# Substitutions in an antibody Fv against a bacterial plasmid stabilization system protein

The target was a bacterial plasmid stabilization system protein: MRVDWTATALSDLDAIHAFIAADSPHYATAVVDRFTARCTQISAFPYSGEMVPEYQREDIREVLEYSYRMIYLVAQPVTWVLAVVHGAKPLPETPPTP

Starting Fv, numbered sequentially along each chain: VH: EVQLQQFGAELVKPGASVKISCKASGYTFTNYAIDWVKQSHGKSLEWIGDIYSGDGLTVYNQKFKGKATLTVDKSSSTAYMELRSLTSEDTAIYYCARVRGYAMIHWGQGTSVTVSS VL: DIVMTQSPSSLSVSAGEKVTMSCKSSQSLYEENLDEIFLAWYQQKPGQPPKLLISGASYRASGVPDRFTGSGSGTDFTLTISSVQAEDLAVYYCQNIHLFRKTFGAGTKLELK

Computed backbone of the complex, before any changes:
């Protein structure tokens, strides 16, 4: 299963990386590696994440990584990472689209 | 249900070390960080450090570098904090907490460490 | 390091009254890159560990009653309890939740009567 990132999700990742790198470039690299490992999980087991409670759709899943929710859409031929967000921050009323 | 189990008390002598544990259950241990917090009697809370259970990477409050060492054992879902060179100023309750959204969402009951000559 | 200053140190109020307590940080807790406010509130009842009430300055944790409201941005934050109940007797702590620089305020003790 191929995994790809929306422009929104890449922007989320860049912001998280920049925030952490201001204090520790080494830690910022480790965080990117953690998300890469999650993409490998999603690629192999697309339904291994939990359904996102806010959207209540079987095809919109999340995995939790440290302080982040990695939200993805299970689709063919590509599964999409839609966003990477904090647990406290409210999600948009409708899911982001690829 | 998420639980962080800590044992209640340690009585130790000055100059010794103590290693306290925090056993996690009800969630995937390796996906989250554990923070450690000190609360001295009659004093506020002090953050000691953060350890990500997935890769063992740590962030320490500078005040506690050299005093505290954070580790995890993935196979038993247990976080540890070792305090070395104990003095009476280390007498406190020590909490572990699971972090989500940078906040400490679930807390252990605390381990009371008493340093007495 | 970011200093968190809470005031007042204690409050004594009657049940049903509105309570407001202040938390001020020595630096802004707003992170522009993430559009996030790195401020949390905790409640600690006697003999218990702290319990998360609010994160992101205004987002109530699951199971926290609607009478608890957090507000503020930048450096000035408030916790409001709209109608104090007996079970709200506790010390309330604010915290800077920045990953590398977490610091707590000294607390505001809430007493009834």
């Amino acid at each position: 299963m191929r995994v790809d990132w929306t422009a929104t999700a890449l922007s989320d990742l860049d912001a998280i990386h920049a925030f952490i790198a201001a204090d520790s470039p080494h830690y910022a690299t480790a965080v990117v590696d953690r998300f890469t490992a999650r993409c490998t999980q999603i690629s192999a087991f697309p339904y291994s994440g939990e359904m996102v409670p806010e959207y209540q759709r079987e095809d919109i899943r999340e995995v939790l990584e440290y302080s982040y929710r990695m939200i993805y859409l299970v689709a063919q031929p590509v599964t999409w990472v839609l966003a990477v967000v904090h647990g406290a921050k409210p999600l948009p009323e409708t899911p982001p689209t690829p | 249900e998420v639980q962080l189990q800590q044992f209640g008390a340690e009585l130790v002598k000055p100059g010794a070390s103590v290693k306290i544990s925090c056993k996690a259950s009800g969630y995937t241990f390796t996906n989250y960080a554990i923070d450690w917090v000190k609360q001295s009697h009659g004093k506020s809370l002090e953050w000691i450090g953060d350890i990500y259970s997935g890769d063992g990477l740590t962030v320490y409050n500078q005040k506690f570098k050299g005093k505290a060492t954070l580790t995890v054992d993935k196979s038993s879902s247990t976080a540890y904090m070792e305090l070395r060179s104990l003095t009476s100023e280390d007498t406190a309750i020590y909490y572990c907490a699971r972090v989500r959204g940078y906040a400490m969402i679930h807390w252990g009951q605390g381990t009371s460490v008493t340093v007495s000559s | 390091d970011i200093v968190m200053t809470q005031s007042p140190s204690s409050l004594s109020v009657s049940a049903g009254e509105k309570v407001t307590m202040s938390c001020k940080s020595s630096q802004s807790l707003y992170e522009e890159n993430l559009d996030e406010i790195f401020l949390a509130w905790y409640q600690q009842k006697p003999g218990q560990p702290p319990k998360l009430l609010i994160s992101g300055a205004s987002y109530r944790a699951s199971g926290v009653p609607d009478r608890f409201t957090g507000s503020g941005s930048g450096t000035d934050f408030t916790l409001t309890i709209s109608s104090v109940q007996a079970e709200d007797l506790a010390v309330y702590y604010c915290q800077n939740i920045h990953l590398f620089r977490k610091t707590f305020g000294a607390g505001t003790k809430l007493e009834l009567k």

All structures and binding changes described here were computational predictions, not experimental observations.

## 1. VL F38R and Y59R

VL F38R with Y59R was predicted to be very harmful, and the starting design remained the reference. VL F38 had rested against target F19, and VL Y59 against target A88 and P90. The variant could not be placed reliably, so its contacts were unknown. Charged side chains may have suited these nonpolar surfaces poorly.

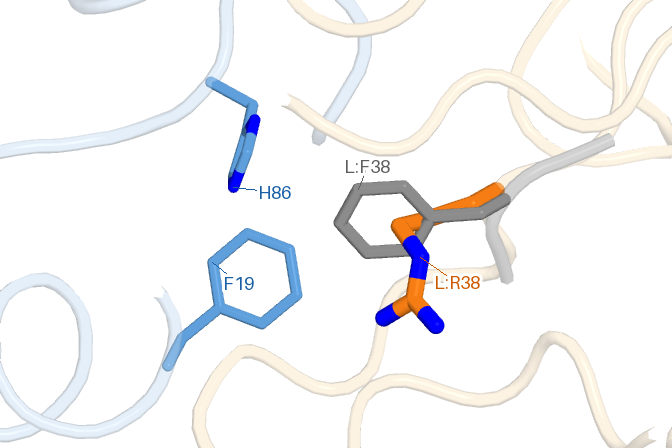
VL F38R near target F19 and H86, overlaid on the reference pose, with the old side chain gray, the new one orange and target residues blue. Throughout, dashed lines are the polar contacts of just the one model drawn; the text counts only contacts that most of the models share.

## 2. VH N31T and VL E36W

Predicted binding was stronger with VH N31T and VL E36W, and this variant became the reference. VH T31 met target L64, giving up the asparagine's hydrogen bond to target R38. VL W36 kept the contacts with target H86 and K89 and added A88. Broader nonpolar contact may have helped, although neither substitution was tested alone.

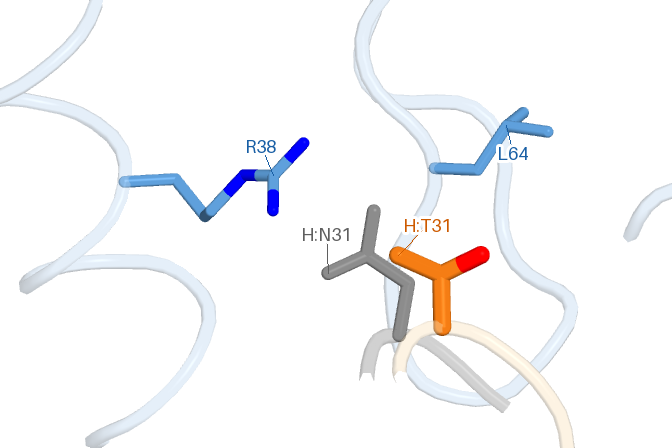
VH N31T with target R38 and L64.

## 3. VH L57I, VH R100Y and VL L99P

Combining VH L57I, VH R100Y and VL L99P was predicted to be helpful, and all were carried forward. VH R100 had placed a positive charge near target R69, whereas the neutral tyrosine lay against target S67 and G87, plausibly relieving repulsion. VH I57 stayed on target Y27, while VL P99 contacted target F19 instead of Y27. Their individual contributions were unresolved.

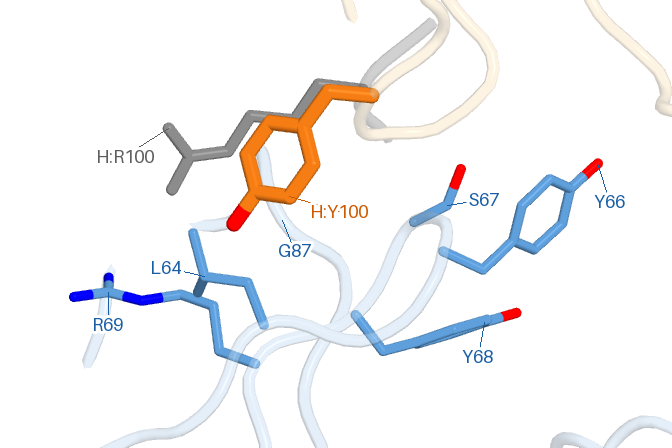
VH R100Y with target L64, Y66, S67, Y68, R69 and G87.

## 4. VH G101R

VH G101R made predicted binding much weaker and was discarded. The glycine backbone had hydrogen-bonded to target S67 and H86. Arginine kept only the S67 bond and pressed against target G87 and A88, while VH Y100 lost contact with G87. A long, charged side chain probably fitted poorly where CDR-H3 approached the target so closely.

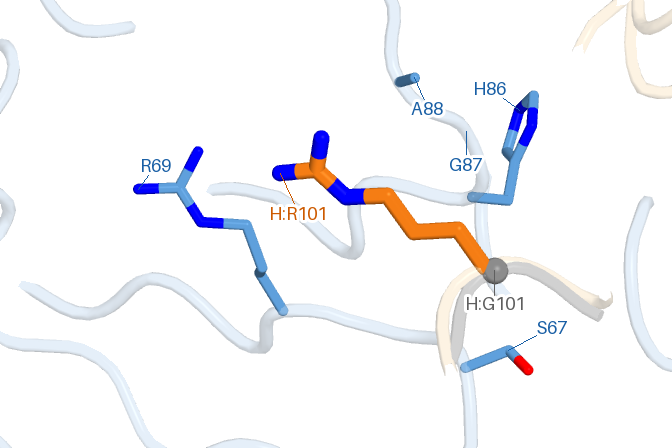
VH G101R with target S67, R69, H86, G87 and A88.

## 5. VH Y32H, Y52T and G101V

Together, VH Y32H, Y52T and G101V were predicted to be very harmful, leaving the reference unchanged. VH H32 still touched target L64. VH T52 retained target Y66 and gained Y27, but lost the R34 contact and the hydrogen bond to E65. VH V101 lay against target H86, G87 and A88 and, like arginine, lacked the backbone bond to H86. No single cause could be assigned.

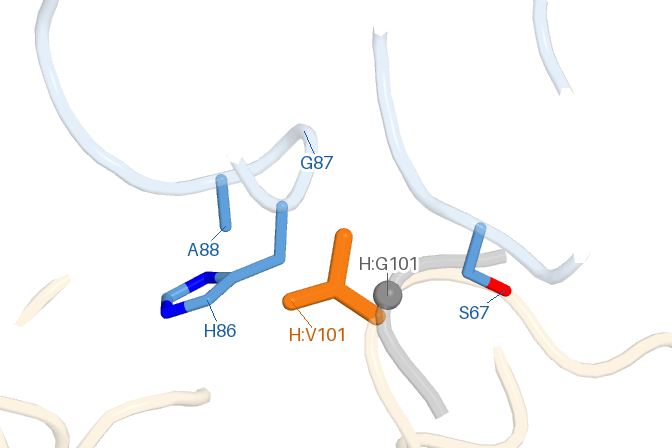
VH G101V with target S67, H86, G87 and A88.

## 6. VH G101T and VL W36Q

VH G101T with VL W36Q was predicted to be harmless but offered no gain, so the reference was kept. Threonine occupied the same area as valine yet preserved the backbone bonds to target S67 and H86, suggesting that a small polar side chain could fit. VL Q36 still touched target H86 but lost the tryptophan's hydrogen bond to it and contacts with A88 and K89. VL Y59 picked up those contacts, perhaps compensating.

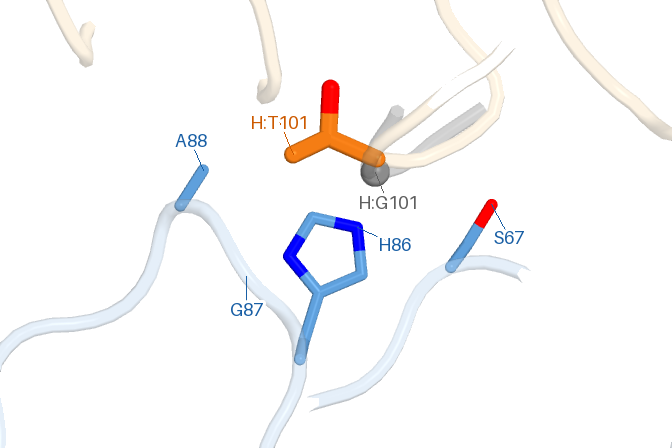
VH G101T with target S67, H86, G87 and A88.

## 7. VH T31N, Y100R and Y102D

Predicted binding was weaker with VH T31N, Y100R and Y102D, and none was retained. VH N31 regained its hydrogen bond to target R38, but VH R100 only grazed the target. VH D102 formed hydrogen bonds to target S67 and H86 while losing the ring's contacts with Y66 and Y68. The new polar bonds apparently did not offset the loss of both CDR-H3 tyrosines.

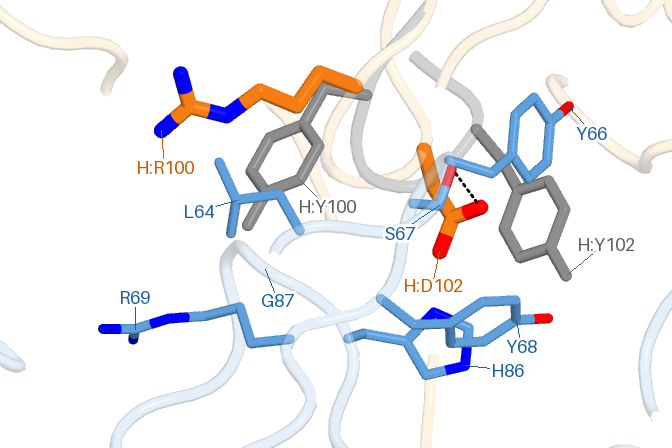
VH Y102D and Y100R with target L64, Y66, S67, Y68, R69, H86 and G87.

## 8. VH Y52L

On its own, VH Y52L was predicted to be helpful, giving a new reference. Tyrosine had contacted target R34 and Y66 and hydrogen-bonded to E65, whereas leucine nestled against target Y27 and Y66. VH D50 gained a hydrogen bond to target Y27, and the VH T30 backbone gained one to target R34, although VH Y32 left target L64. The smaller nonpolar side chain may have let neighboring residues settle more favorably.

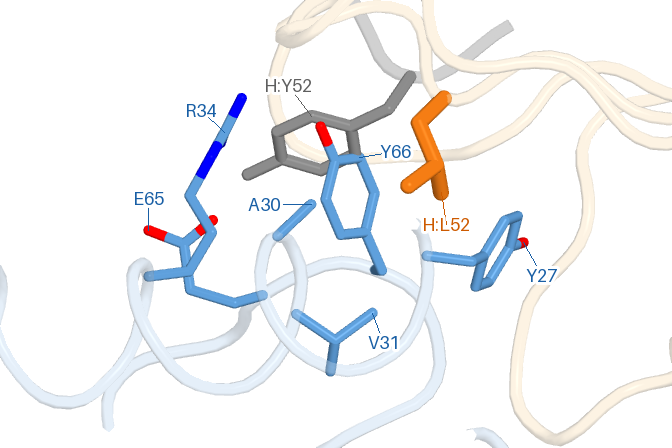
VH Y52L with target Y27, A30, V31, R34, E65 and Y66.

## 9. VH T31N, L52Y and Y100R

The reversions VH T31N, L52Y and Y100R were predicted to be harmful and were not adopted. Hydrogen bonds returned from VH N31 to target R38 and from VH Y52 to target E65. However, those from VH T30 and D50 disappeared, and VH R100 again approached target R69. This agreed with the earlier preference for leucine and with possible charge repulsion.

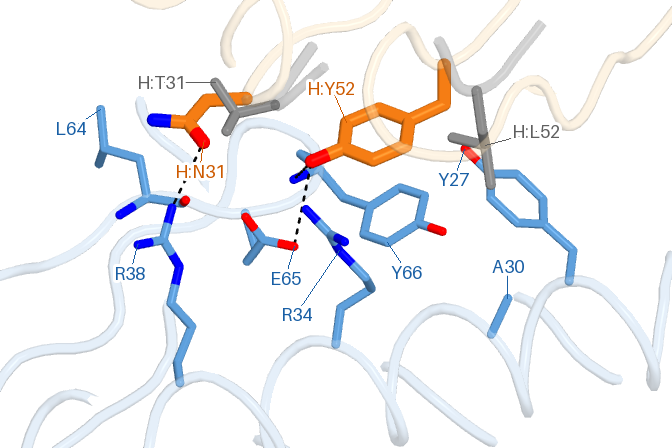
VH T31N and L52Y with target Y27, A30, R34, R38, L64, E65 and Y66.

## 10. VH T30D, L52I and Y102S

With VH T30D, L52I and Y102S, predicted binding was much weaker, and the reference stood. VH I52 kept leucine's partners, but VH D30 lost the backbone bond to target R34. VH S102 retained only its backbone bond to target S67, giving up contacts with F19, Y68 and H86. VH G54 and D55 also lost backbone bonds to target Y66, so the cost may have been spread across several loops.

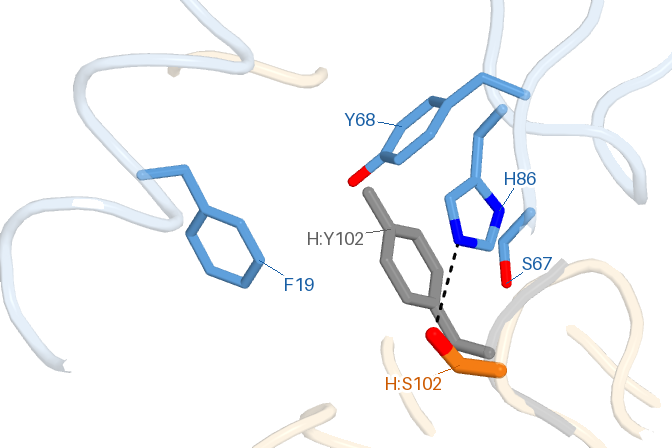
VH Y102S with target F19, S67, Y68 and H86.

## 11. VH Y100F, VL L34M and VL F100K

The combination of VH Y100F, VL L34M and VL F100K was predicted to be very harmful and was dropped. VH F100 preserved the tyrosine's contacts, and VL M34 exchanged target A15 for Y68. The VL F100 ring had covered target I20, D23, S24 and Y27, whereas lysine reached only D23. Losing that aromatic cover was the likeliest cause, though it was not isolated.

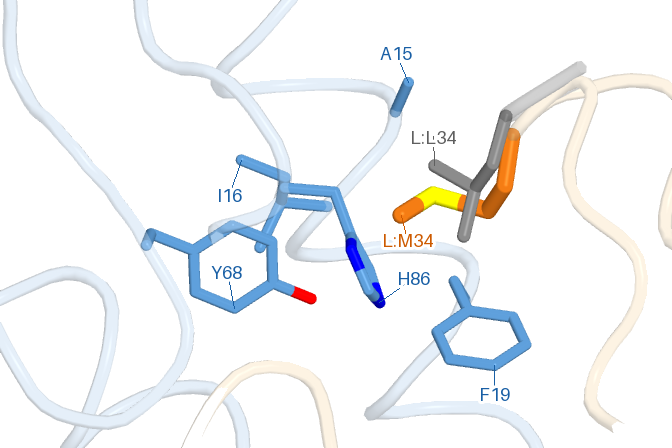
VL L34M with target A15, I16, F19, Y68 and H86.

## 12. VH T30V, VH Y102D and VL Y59L

VH T30V, VH Y102D and VL Y59L left predicted binding about the same, and the reference was retained. VH V30 kept the backbone bond to target R34, and VL L59 still met target P90. VH D102 lost target F19 and Y68 but hydrogen-bonded to S67 and H86, while VH Y100 and G101 gained bonds to target G87 and H86, respectively. These bonds may have compensated for the ring, which would suggest that variant 7 suffered from its other substitutions or from the combination.

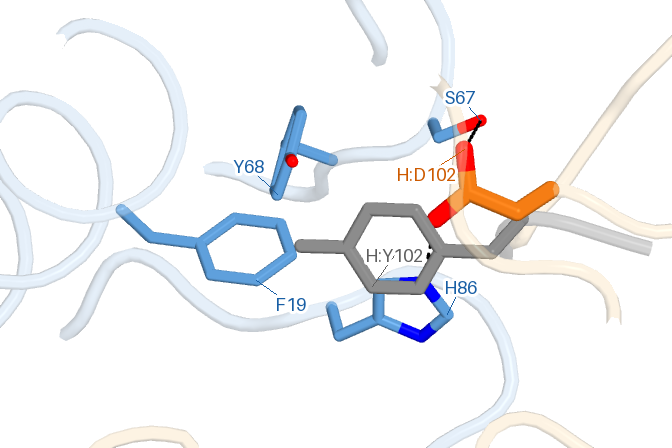
VH Y102D with target F19, S67, Y68 and H86.

## 13. VH L52R

VH L52R was predicted to be harmful, so leucine stayed. Arginine still contacted target Y27 and Y66, but VH T30 lost its bond to target R34 and VH D50 disengaged from target Y27. Like tyrosine, the longer side chain may have prevented these neighbors from settling.

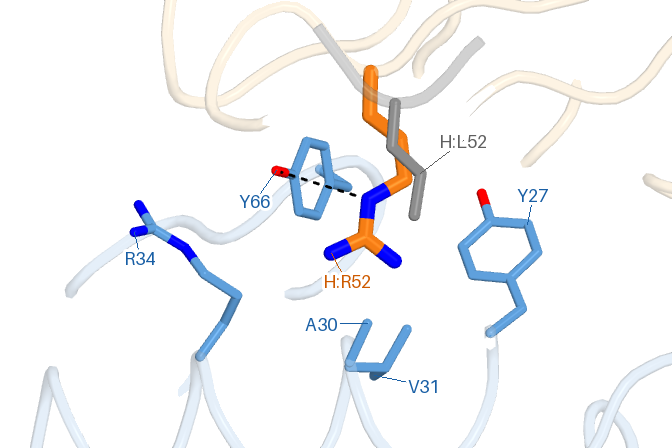
VH L52R with target Y27, A30, V31, R34 and Y66.

## 14. VH L52F and VL F100P

Pairing VH L52F with VL F100P gave much weaker predicted binding, and the reference was unchanged. No dependable pose emerged to explain the result. Both original residues had touched target Y27, so enlarging one and removing the other's aromatic ring may have disrupted that region.

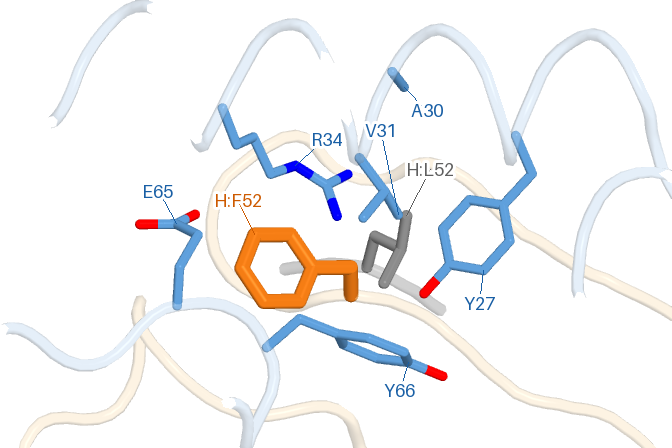
VH L52F with target Y27, A30, V31, R34, E65 and Y66.

## 15. VL L34F

VL L34F was predicted to be harmless, without a gain that would displace the reference. Phenylalanine kept target I16 and F19 and the backbone bond to K89, exchanging A15 for Y68. Polar contacts appeared elsewhere, including a salt bridge from VL D35 to target K89, while VL F100 lost target S24. This nonpolar patch appeared to accept either side chain.

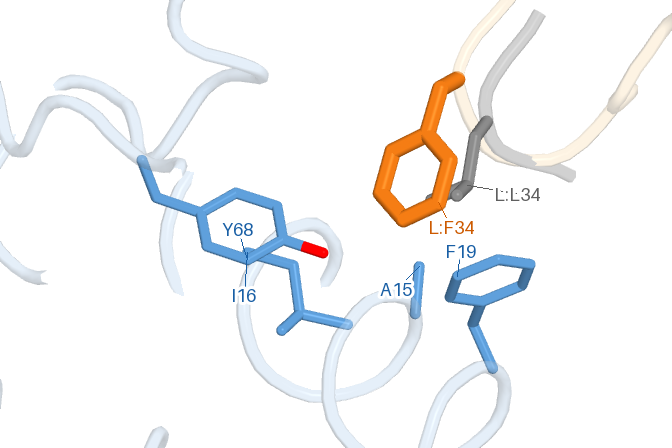
VL L34F with target A15, I16, F19 and Y68.

## 16. VH T31N, VH L52Y and VL W36E

Restoring starting residues through VH T31N, VH L52Y and VL W36E was predicted to be very harmful, and the reference held. VH N31 bonded to target R38 but lost its backbone pairing with Y66. VH Y52 regained target E65 and R34, while the VH T30 and D50 bonds again vanished. VL E36 hydrogen-bonded to target H86 but lost A88 and K89. The recovered polar bonds apparently could not make up for these losses.

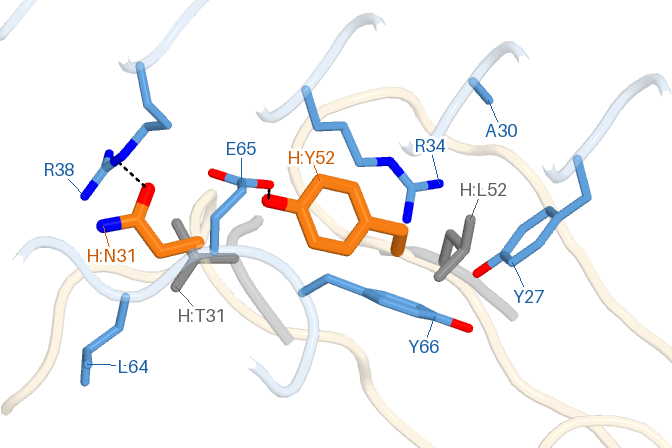
VH L52Y and T31N with target Y27, A30, R34, R38, L64, E65 and Y66.

## Final design and predicted preferences

Variant 8 was the best design, carrying VH N31T, Y52L, L57I and R100Y and VL E36W and L99P. Its interface was modelled with confidence, and its predicted binding was much stronger than that of the starting design.

Final sequence: VH: EVQLQQFGAELVKPGASVKISCKASGYTFTTYAIDWVKQSHGKSLEWIGDILSGDGITVYNQKFKGKATLTVDKSSSTAYMELRSLTSEDTAIYYCARVYGYAMIHWGQGTSVTVSS VL: DIVMTQSPSSLSVSAGEKVTMSCKSSQSLYEENLDWIFLAWYQQKPGQPPKLLISGASYRASGVPDRFTGSGSGTDFTLTISSVQAEDLAVYYCQNIHPFRKTFGAGTKLELK

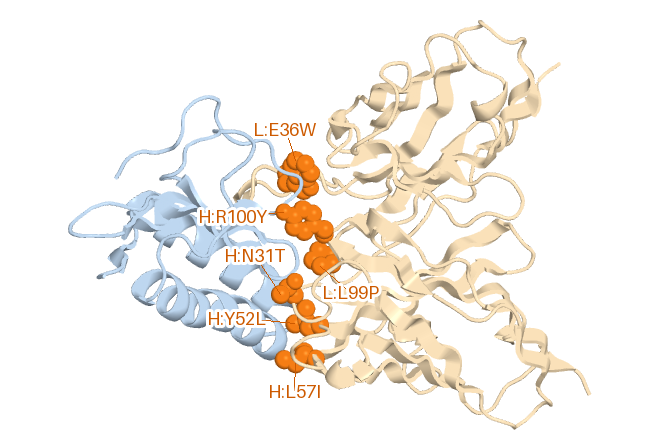
The final complex, with the target pale blue, the binder pale orange and side chains that differ from the start as orange spheres.

The predictions favored nonpolar cover over the target's helical surface: leucine at VH 52 against target Y27 and Y66, an aromatic ring at VL 100 over target I20 to Y27, and VL F38 with leucine or phenylalanine at VL 34 around target F19. Salt bridges from VH D55 to target R34 and from VL R101 to target D23 accompanied these contacts but were not tested.

Near target S67 and H86 to K89, the favored design had tyrosine at VH 100, glycine at VH 101, tyrosine at VH 102 and tryptophan at VL 36. Threonine at VH 101, aspartate at VH 102 and glutamine at VL 36 were tolerated in particular combinations.

The clearest residues to avoid were arginine at VH 101 and arginine or tyrosine at VH 52. Evidence from combined substitutions also argued against positive charge at VH 100, near target R69, and against replacing VL F38 or F100 with charged residues.